Client: The target is a SAM domain-containing protein from Boreoeutheria, possibly just one domain of it, and the starting design is a 63-residue minibinder.

Target: RRGAREVEKSESLPGADGTPFGCPPGSKEKPADPVEWTVMDVVKYFTEAGFTEQATAFQEQEIDGKSLLLMQRTDVLTGLSIRLGPALKIYEHHIKVLQQGHFEDDDPDGFLG

Starting binder: SEERRILEIISLIELFGEIARLRRMGISEEDFNDMMDFTEEKARALGAPEVLEAGKRTVEALQ

Here is the predicted structure of the unmutated complex.
Amino acid sequence: RRGAREVEKSESLPGADGTPFGCPPGSKEKPADPVEWTVMDVVKYFTEAGFTEQATAFQEQEIDGKSLLLMQRTDVLTGLSIRLGPALKIYEHHIKVLQQGHFEDDDPDGFLG
Amino acid sequence: SEERRILEIISLIELFGEIARLRRMGISEEDFNDMMDFTEEKARALGAPEVLEAGKRTVEALQ
């Protein structure tokens, strides 16, 4: 016999080990994979990265995580109506890195083309 | 890895070309300088001064 009816596992979902980026608890936990990010998750990400003014453009264009993963350099440089210097940093330091992480799973050599 | 570095170098070379194109399309000098400063700094961080010099020549040749 057995009393193994307690299948309700704990909640407390730890975004534990393996996540390559920090997830500050200030708002709500952001999914590890950007493909699941809402527009608000995207805005929060860029605001915390120091691009508060530019994050507004992502909100205005309703750019969610799926859109981030599909954006090309020219979309960021010319499609968001933001200054080109910050746009370039956003693309090169963030969007490319997020795309690499998603499409390569977690292999830092995913840029091998 | 070396392949990753090579891909970043290629990306930088393409970026210099894009900057030159944008300049011909009439972006402001401030935007042009901001993009050039970023791209040059990235070339230095990769330890690729030859890419930096080649990129500057490309921008000058295409304007």

What is the site like?

Consultant: It is mostly helical, running from the target's Arg73 to Glu104, and mixes leucines with charged and polar side chains. The binder faces it with its first two helices and the loop between them. Every residue we discuss numbered above 63 is the target's, and the rest are the binder's. All structures and binding outcomes here are computed, not measured. Each mutant is compared with the reference, the best design so far.

Client: What does Asp34 to Glu do, in the binder's second helix?

Consultant: Predicted binding is about the same. Both acids form a salt bridge with the target's Arg83. The longer glutamate also rests against Gly85, to no evident benefit, so the starting design remains the reference.

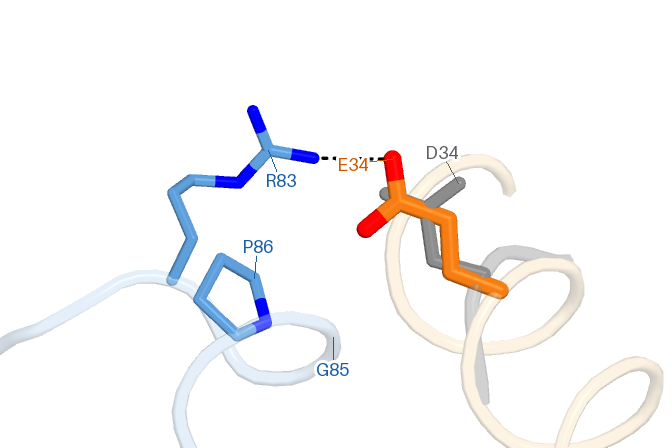
Asp34 to Glu near Arg83, Gly85 and Pro86, with the old side chain gray, the new one orange and target residues blue. Here and below, any dashes link polar atoms that lie close in one sampled model; some don't hold up in repeat predictions, and the text doesn't count them.

Client: And Leu22 to Phe in the first helix, with Pro49 to Asp in the third?

Consultant: This mutant scores above the reference and replaces it. Leu22 only grazes the target's Leu77 and Thr78, whereas the larger ring settles against both and reaches Leu84. Elsewhere, binder Glu18 gains a salt bridge with Arg73, and Met35 loses touch with Leu77. Position 49 has no lasting target contact either way. Fuller hydrophobic packing is a plausible cause, but neither mutation is tested alone.

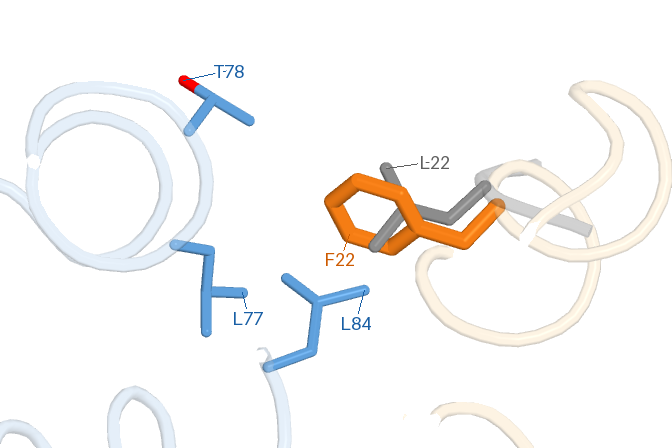
Leu22 to Phe beside the target's Leu77, Thr78 and Leu84.

Client: What about Phe38 to Lys, in the second helix?

Consultant: Predicted binding is much weaker, and the mutant cannot be placed reliably on the target. Phe38 lies against Leu88, Lys89, Glu92 and His93. A flexible, charged lysine is probably a poor substitute for that broad nonpolar ring, though its own contacts are unknown. Phe38 stays.

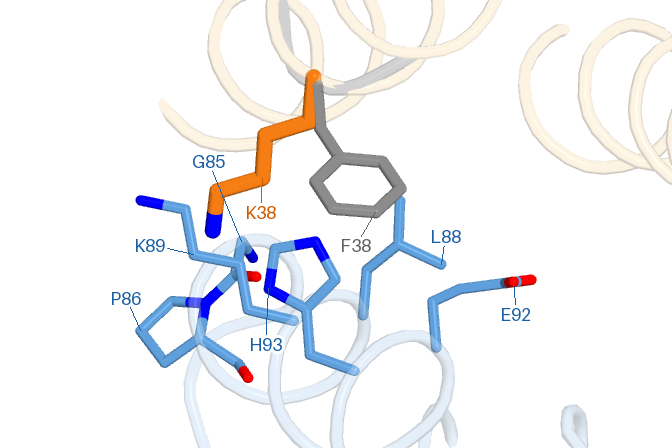
Phe38 to Lys laid onto the earlier design's pose, near the target's Leu88, Lys89, Glu92 and His93.

Client: How does Glu18 to Val fare, in the first helix?

Consultant: It scores below the reference and is dropped. The salt bridge with the target's Arg73 gives way to faint contact with Arg73 and Leu77, and binder Glu30 stops leaning on Arg83. Valine, short and uncharged, seems to offer little in exchange for the ion pair.

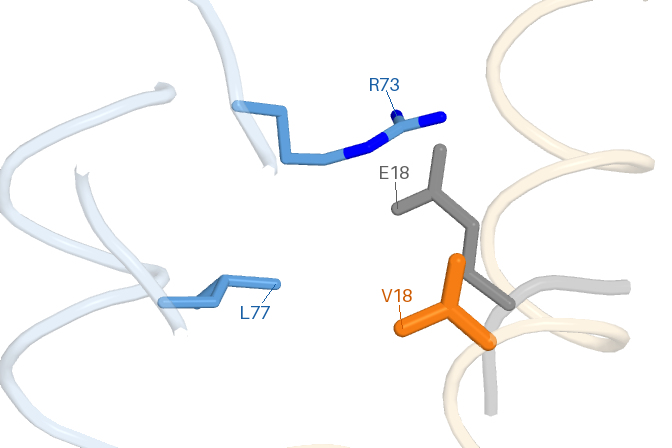
Glu18 to Val beside the target's Arg73 and Leu77.

Client: And Met35 to Leu, in the second helix?

Consultant: Predicted binding is stronger, making this the new reference. Both side chains sit against the target's Leu84 and Leu88, so the contacts alone don't explain the gain. Leucine is less flexible and may fit this hydrophobic surface more snugly.

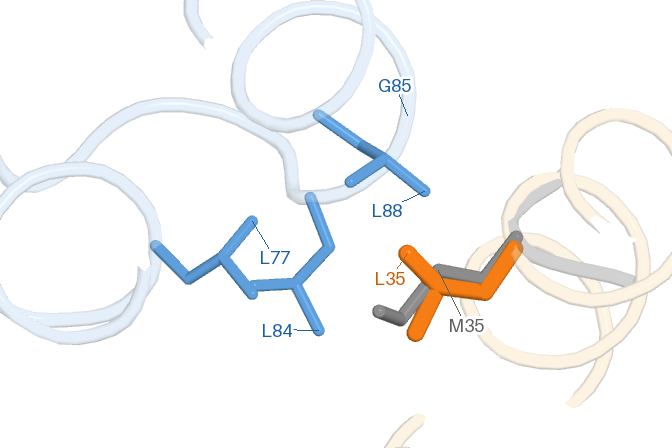
Met35 to Leu among the target's Leu77, Leu84, Gly85 and Leu88.

Client: What comes of Glu18 to Tyr together with Leu46 to Thr?

Consultant: The pair scores far below the reference, with no trustworthy model of the complex, and neither is kept. Tyrosine cannot reproduce Glu18's salt bridge with the target's Arg73. Leu46 has no regular target contact, but threonine there could unsettle the second helix. Either mutation might be responsible.

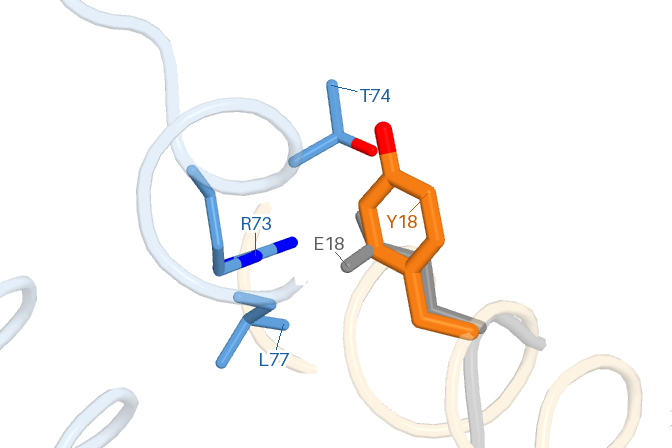
Glu18 to Tyr laid onto the earlier design's pose, near the target's Arg73, Thr74 and Leu77.

Client: What about Glu18 to Asp?

Consultant: Predicted binding is far weaker, so Glu18 stays. Aspartate still bridges to the target's Arg73, and binder Glu14 gains a bridge to it too, which leaves the loss unexplained by the contacts. Perhaps the shorter side chain pairs at a strained geometry, or suits the helix less well.

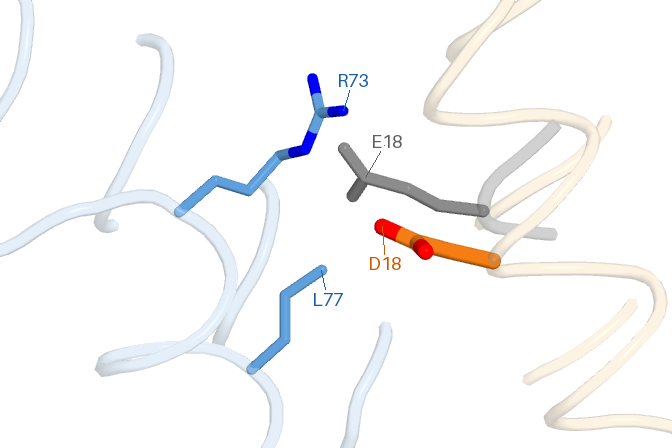
Glu18 to Asp beside the target's Arg73 and Leu77.

Client: And Ser11 to Asp, earlier in that helix?

Consultant: That scores above the reference and is carried forward. Ser11 makes hydrogen bonds with the target's Arg73, one involving backbone. Aspartate keeps the backbone bond and forms salt bridges with both Arg73 and Lys96. Pairing with two positive groups apparently outweighs the drawbacks: Asp11 is near the negative Glu92, binder Lys42 is now near the positive Arg73, and binder Arg4 loses a hydrogen bond to Gln100.

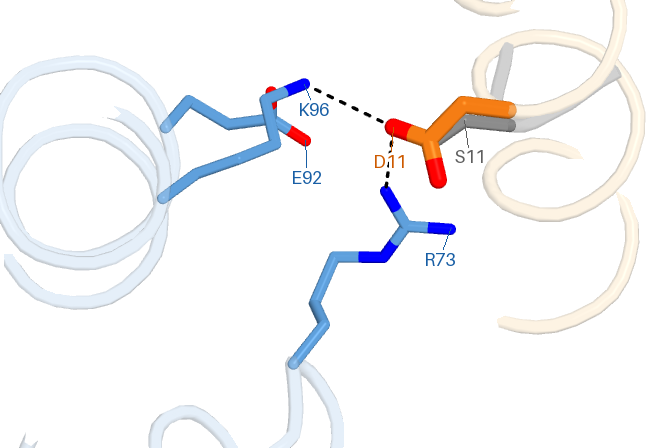
Ser11 to Asp among the target's Arg73, Glu92 and Lys96.

Client: What happens with Glu3 to Tyr and Glu8 to Arg, both in the first helix?

Consultant: Together they give weaker predicted binding and are discarded. Glu8 has a salt bridge with the target's Lys96, despite lying near Glu92, while arginine finds no stable partner. Position 3 has no consistent target contact before or after. The lost bridge is the likelier cause, though the two mutations aren't separated.

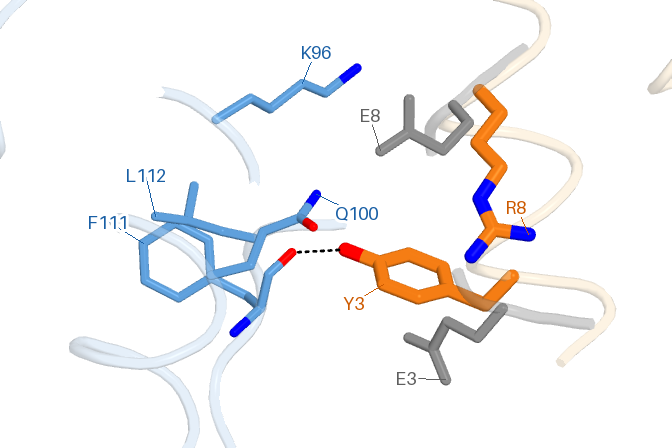
Glu8 to Arg and Glu3 to Tyr, with the target's Lys96, Gln100, Phe111 and Leu112.

Client: And Glu30 to Leu with Leu35 to Ala, in the second helix?

Consultant: This mutant falls far below the reference in predicted binding and is set aside. Position 30 trades a salt bridge with the target's Arg83 for simple packing against it. Ala35 touches Leu84 but no longer reaches Leu88. Binder Ile27, in the loop, also loses Leu84, while Glu14 gains a bridge to Arg73. Thinner hydrophobic packing could explain the drop, but the lost charge may contribute.

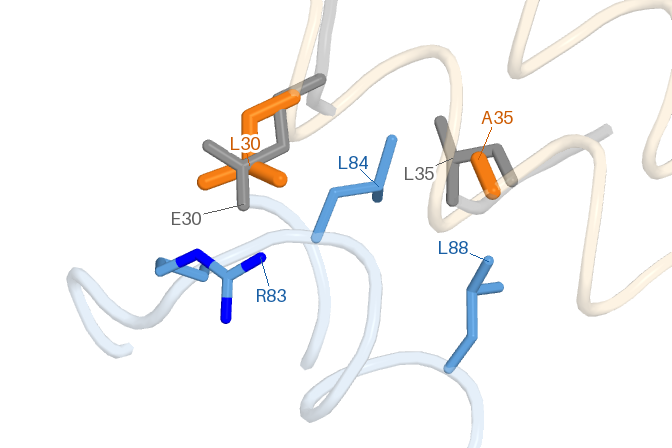
Leu35 to Ala and Glu30 to Leu, with the target's Arg83, Leu84 and Leu88.

Client: How about Leu35 to Val alone?

Consultant: Much weaker binding is predicted, and Leu35 stays. Valine still meets the target's Leu84 and Leu88, so the partners don't reveal why. It is shorter and branches next to the backbone, which may loosen the fit and disfavor the helix. Methionine, leucine and valine all touch these residues, yet fare differently, suggesting that shape matters.

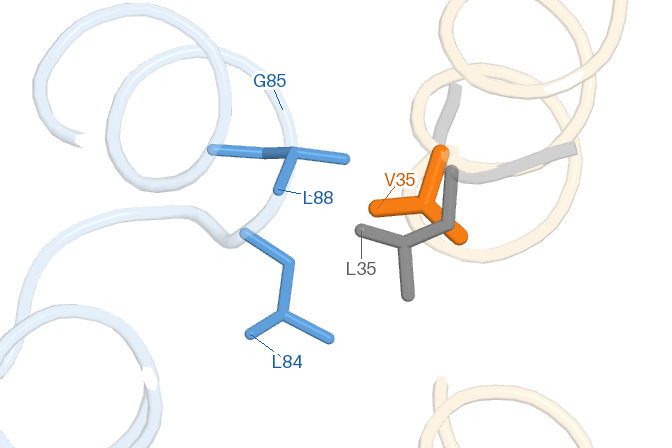
Leu35 to Val beside the target's Leu84, Gly85 and Leu88.

Client: What does Glu30 to Asp do?

Consultant: It scores about level with the reference, which stands. The salt bridge with the target's Arg83 dwindles to a glancing contact. That bridge seems dispensable, perhaps because binder Asp31 and Asp34 also pair with Arg83.

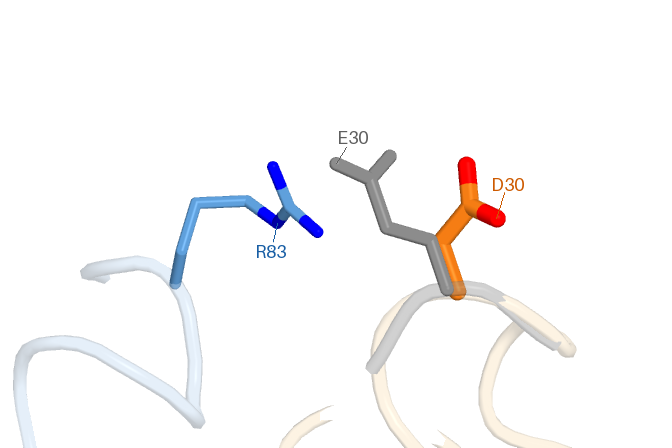
Glu30 to Asp beside the target's Arg83.

Client: And Glu18 to Ala?

Consultant: Predicted binding is far weaker, so the mutation is not kept. Alanine loses the salt bridge with the target's Arg73 and makes no sustained contact. Binder Lys42 is no longer close to Arg73, but any relief of repulsion is evidently insufficient. Taken with valine and aspartate, this suggests that position 18 needs both glutamate's charge and its reach.

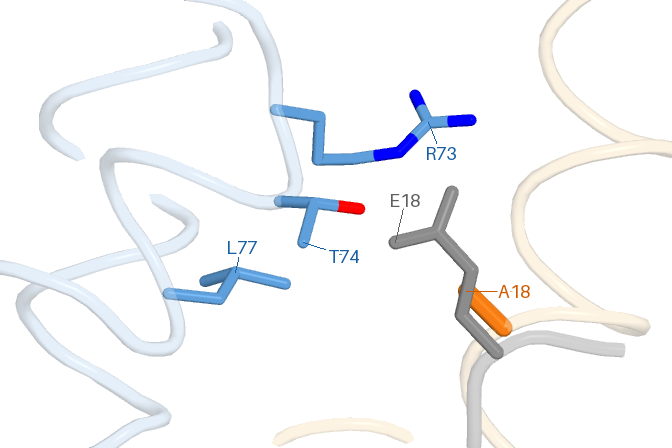
Glu18 to Ala near the target's Arg73, Thr74 and Leu77.

Client: What about Glu14 to Lys, one helical turn away?

Consultant: Predicted binding is essentially unchanged, and the reference keeps Glu14. Either side chain only brushes the target's Arg73, which probably explains why reversing the charge matters so little.

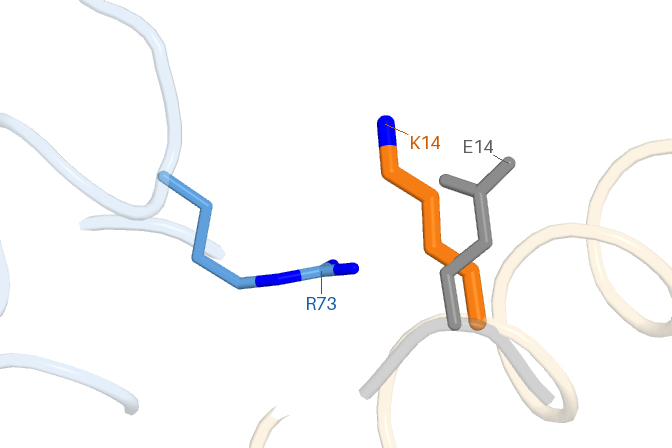
Glu14 to Lys near the target's Arg73.

Client: How does Asp34 to Ala compare?

Consultant: It scores much the same as the reference, so Asp34 is retained. The salt bridge with the target's Arg83 disappears and contact with Gly85 becomes marginal. As at position 30, the neighboring acids may cover for the missing one.

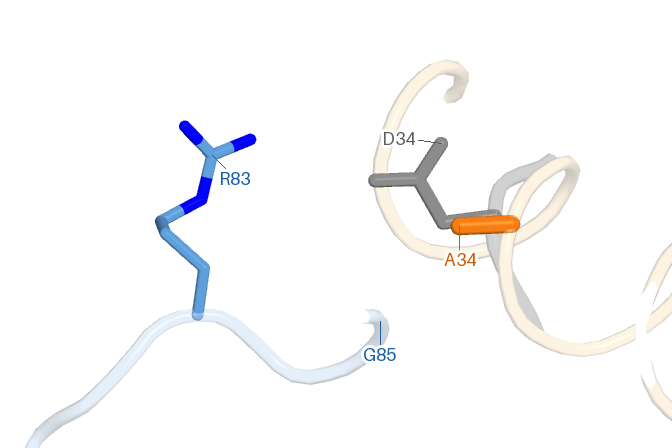
Asp34 to Ala beside the target's Arg83 and Gly85.

Client: And Phe38 to Leu?

Consultant: The mutant scores far below the reference and is not adopted. Leucine keeps contact with the target's Leu88 and Lys89 but loses Glu92 and His93. With lysine also faring poorly, the ring's breadth seems to matter as well as its hydrophobicity.

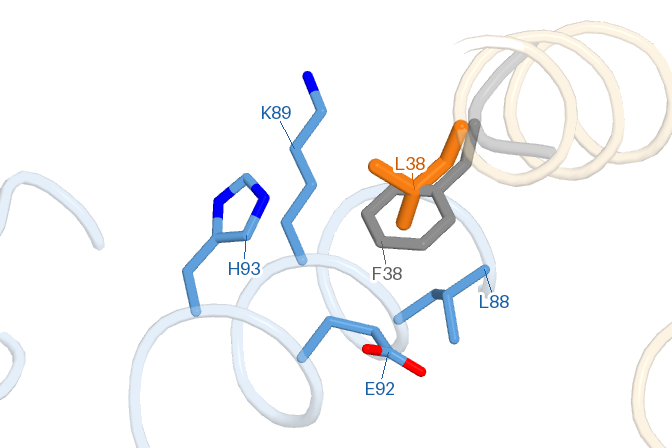
Phe38 to Leu among the target's Leu88, Lys89, Glu92 and His93.

Client: Which design is best overall?

Consultant: The one carrying Ser11 to Asp, Leu22 to Phe, Met35 to Leu and Pro49 to Asp. Its predicted binding is far stronger than the starting design's, and its interface is modelled with confidence.

Final binder: SEERRILEIIDLIELFGEIARFRRMGISEEDFNDLMDFTEEKARALGADEVLEAGKRTVEALQ

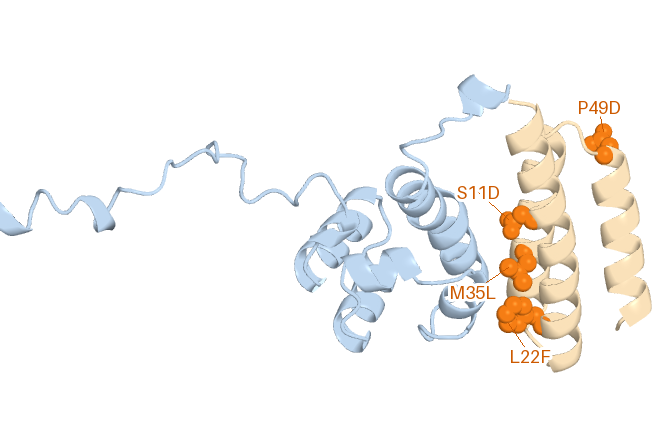
The whole final complex, with the target pale blue, the binder pale orange and side chains that differ from the start as orange spheres.

Client: So what does this target want from a binder?

Consultant: The predictions favor closely fitted hydrophobic side chains over the target's Leu77, Leu84 and Leu88. That means leucine at binder position 35 and phenylalanine at 38, whose ring extends to Glu92 and His93. Phenylalanine at 22 also looks useful, although it arrives with a second mutation. Leu15 and Ile27 add to this surface but are untested.

They also favor acids along the first helix, facing the target's Arg73 and Lys96: glutamate at 18, aspartate at 11 and probably glutamate at 8. Position 14 tolerates a charge reversal, and near Arg83 the bridge from either 30 or 34 can go with little predicted effect.

The changes to avoid, by these predictions, are shortening or neutralizing Glu18, shrinking Leu35, and replacing the ring of Phe38 with a smaller or charged side chain. Keeping the same contact partners is not enough, as Asp18 and Val35 show; length and shape appear to count too.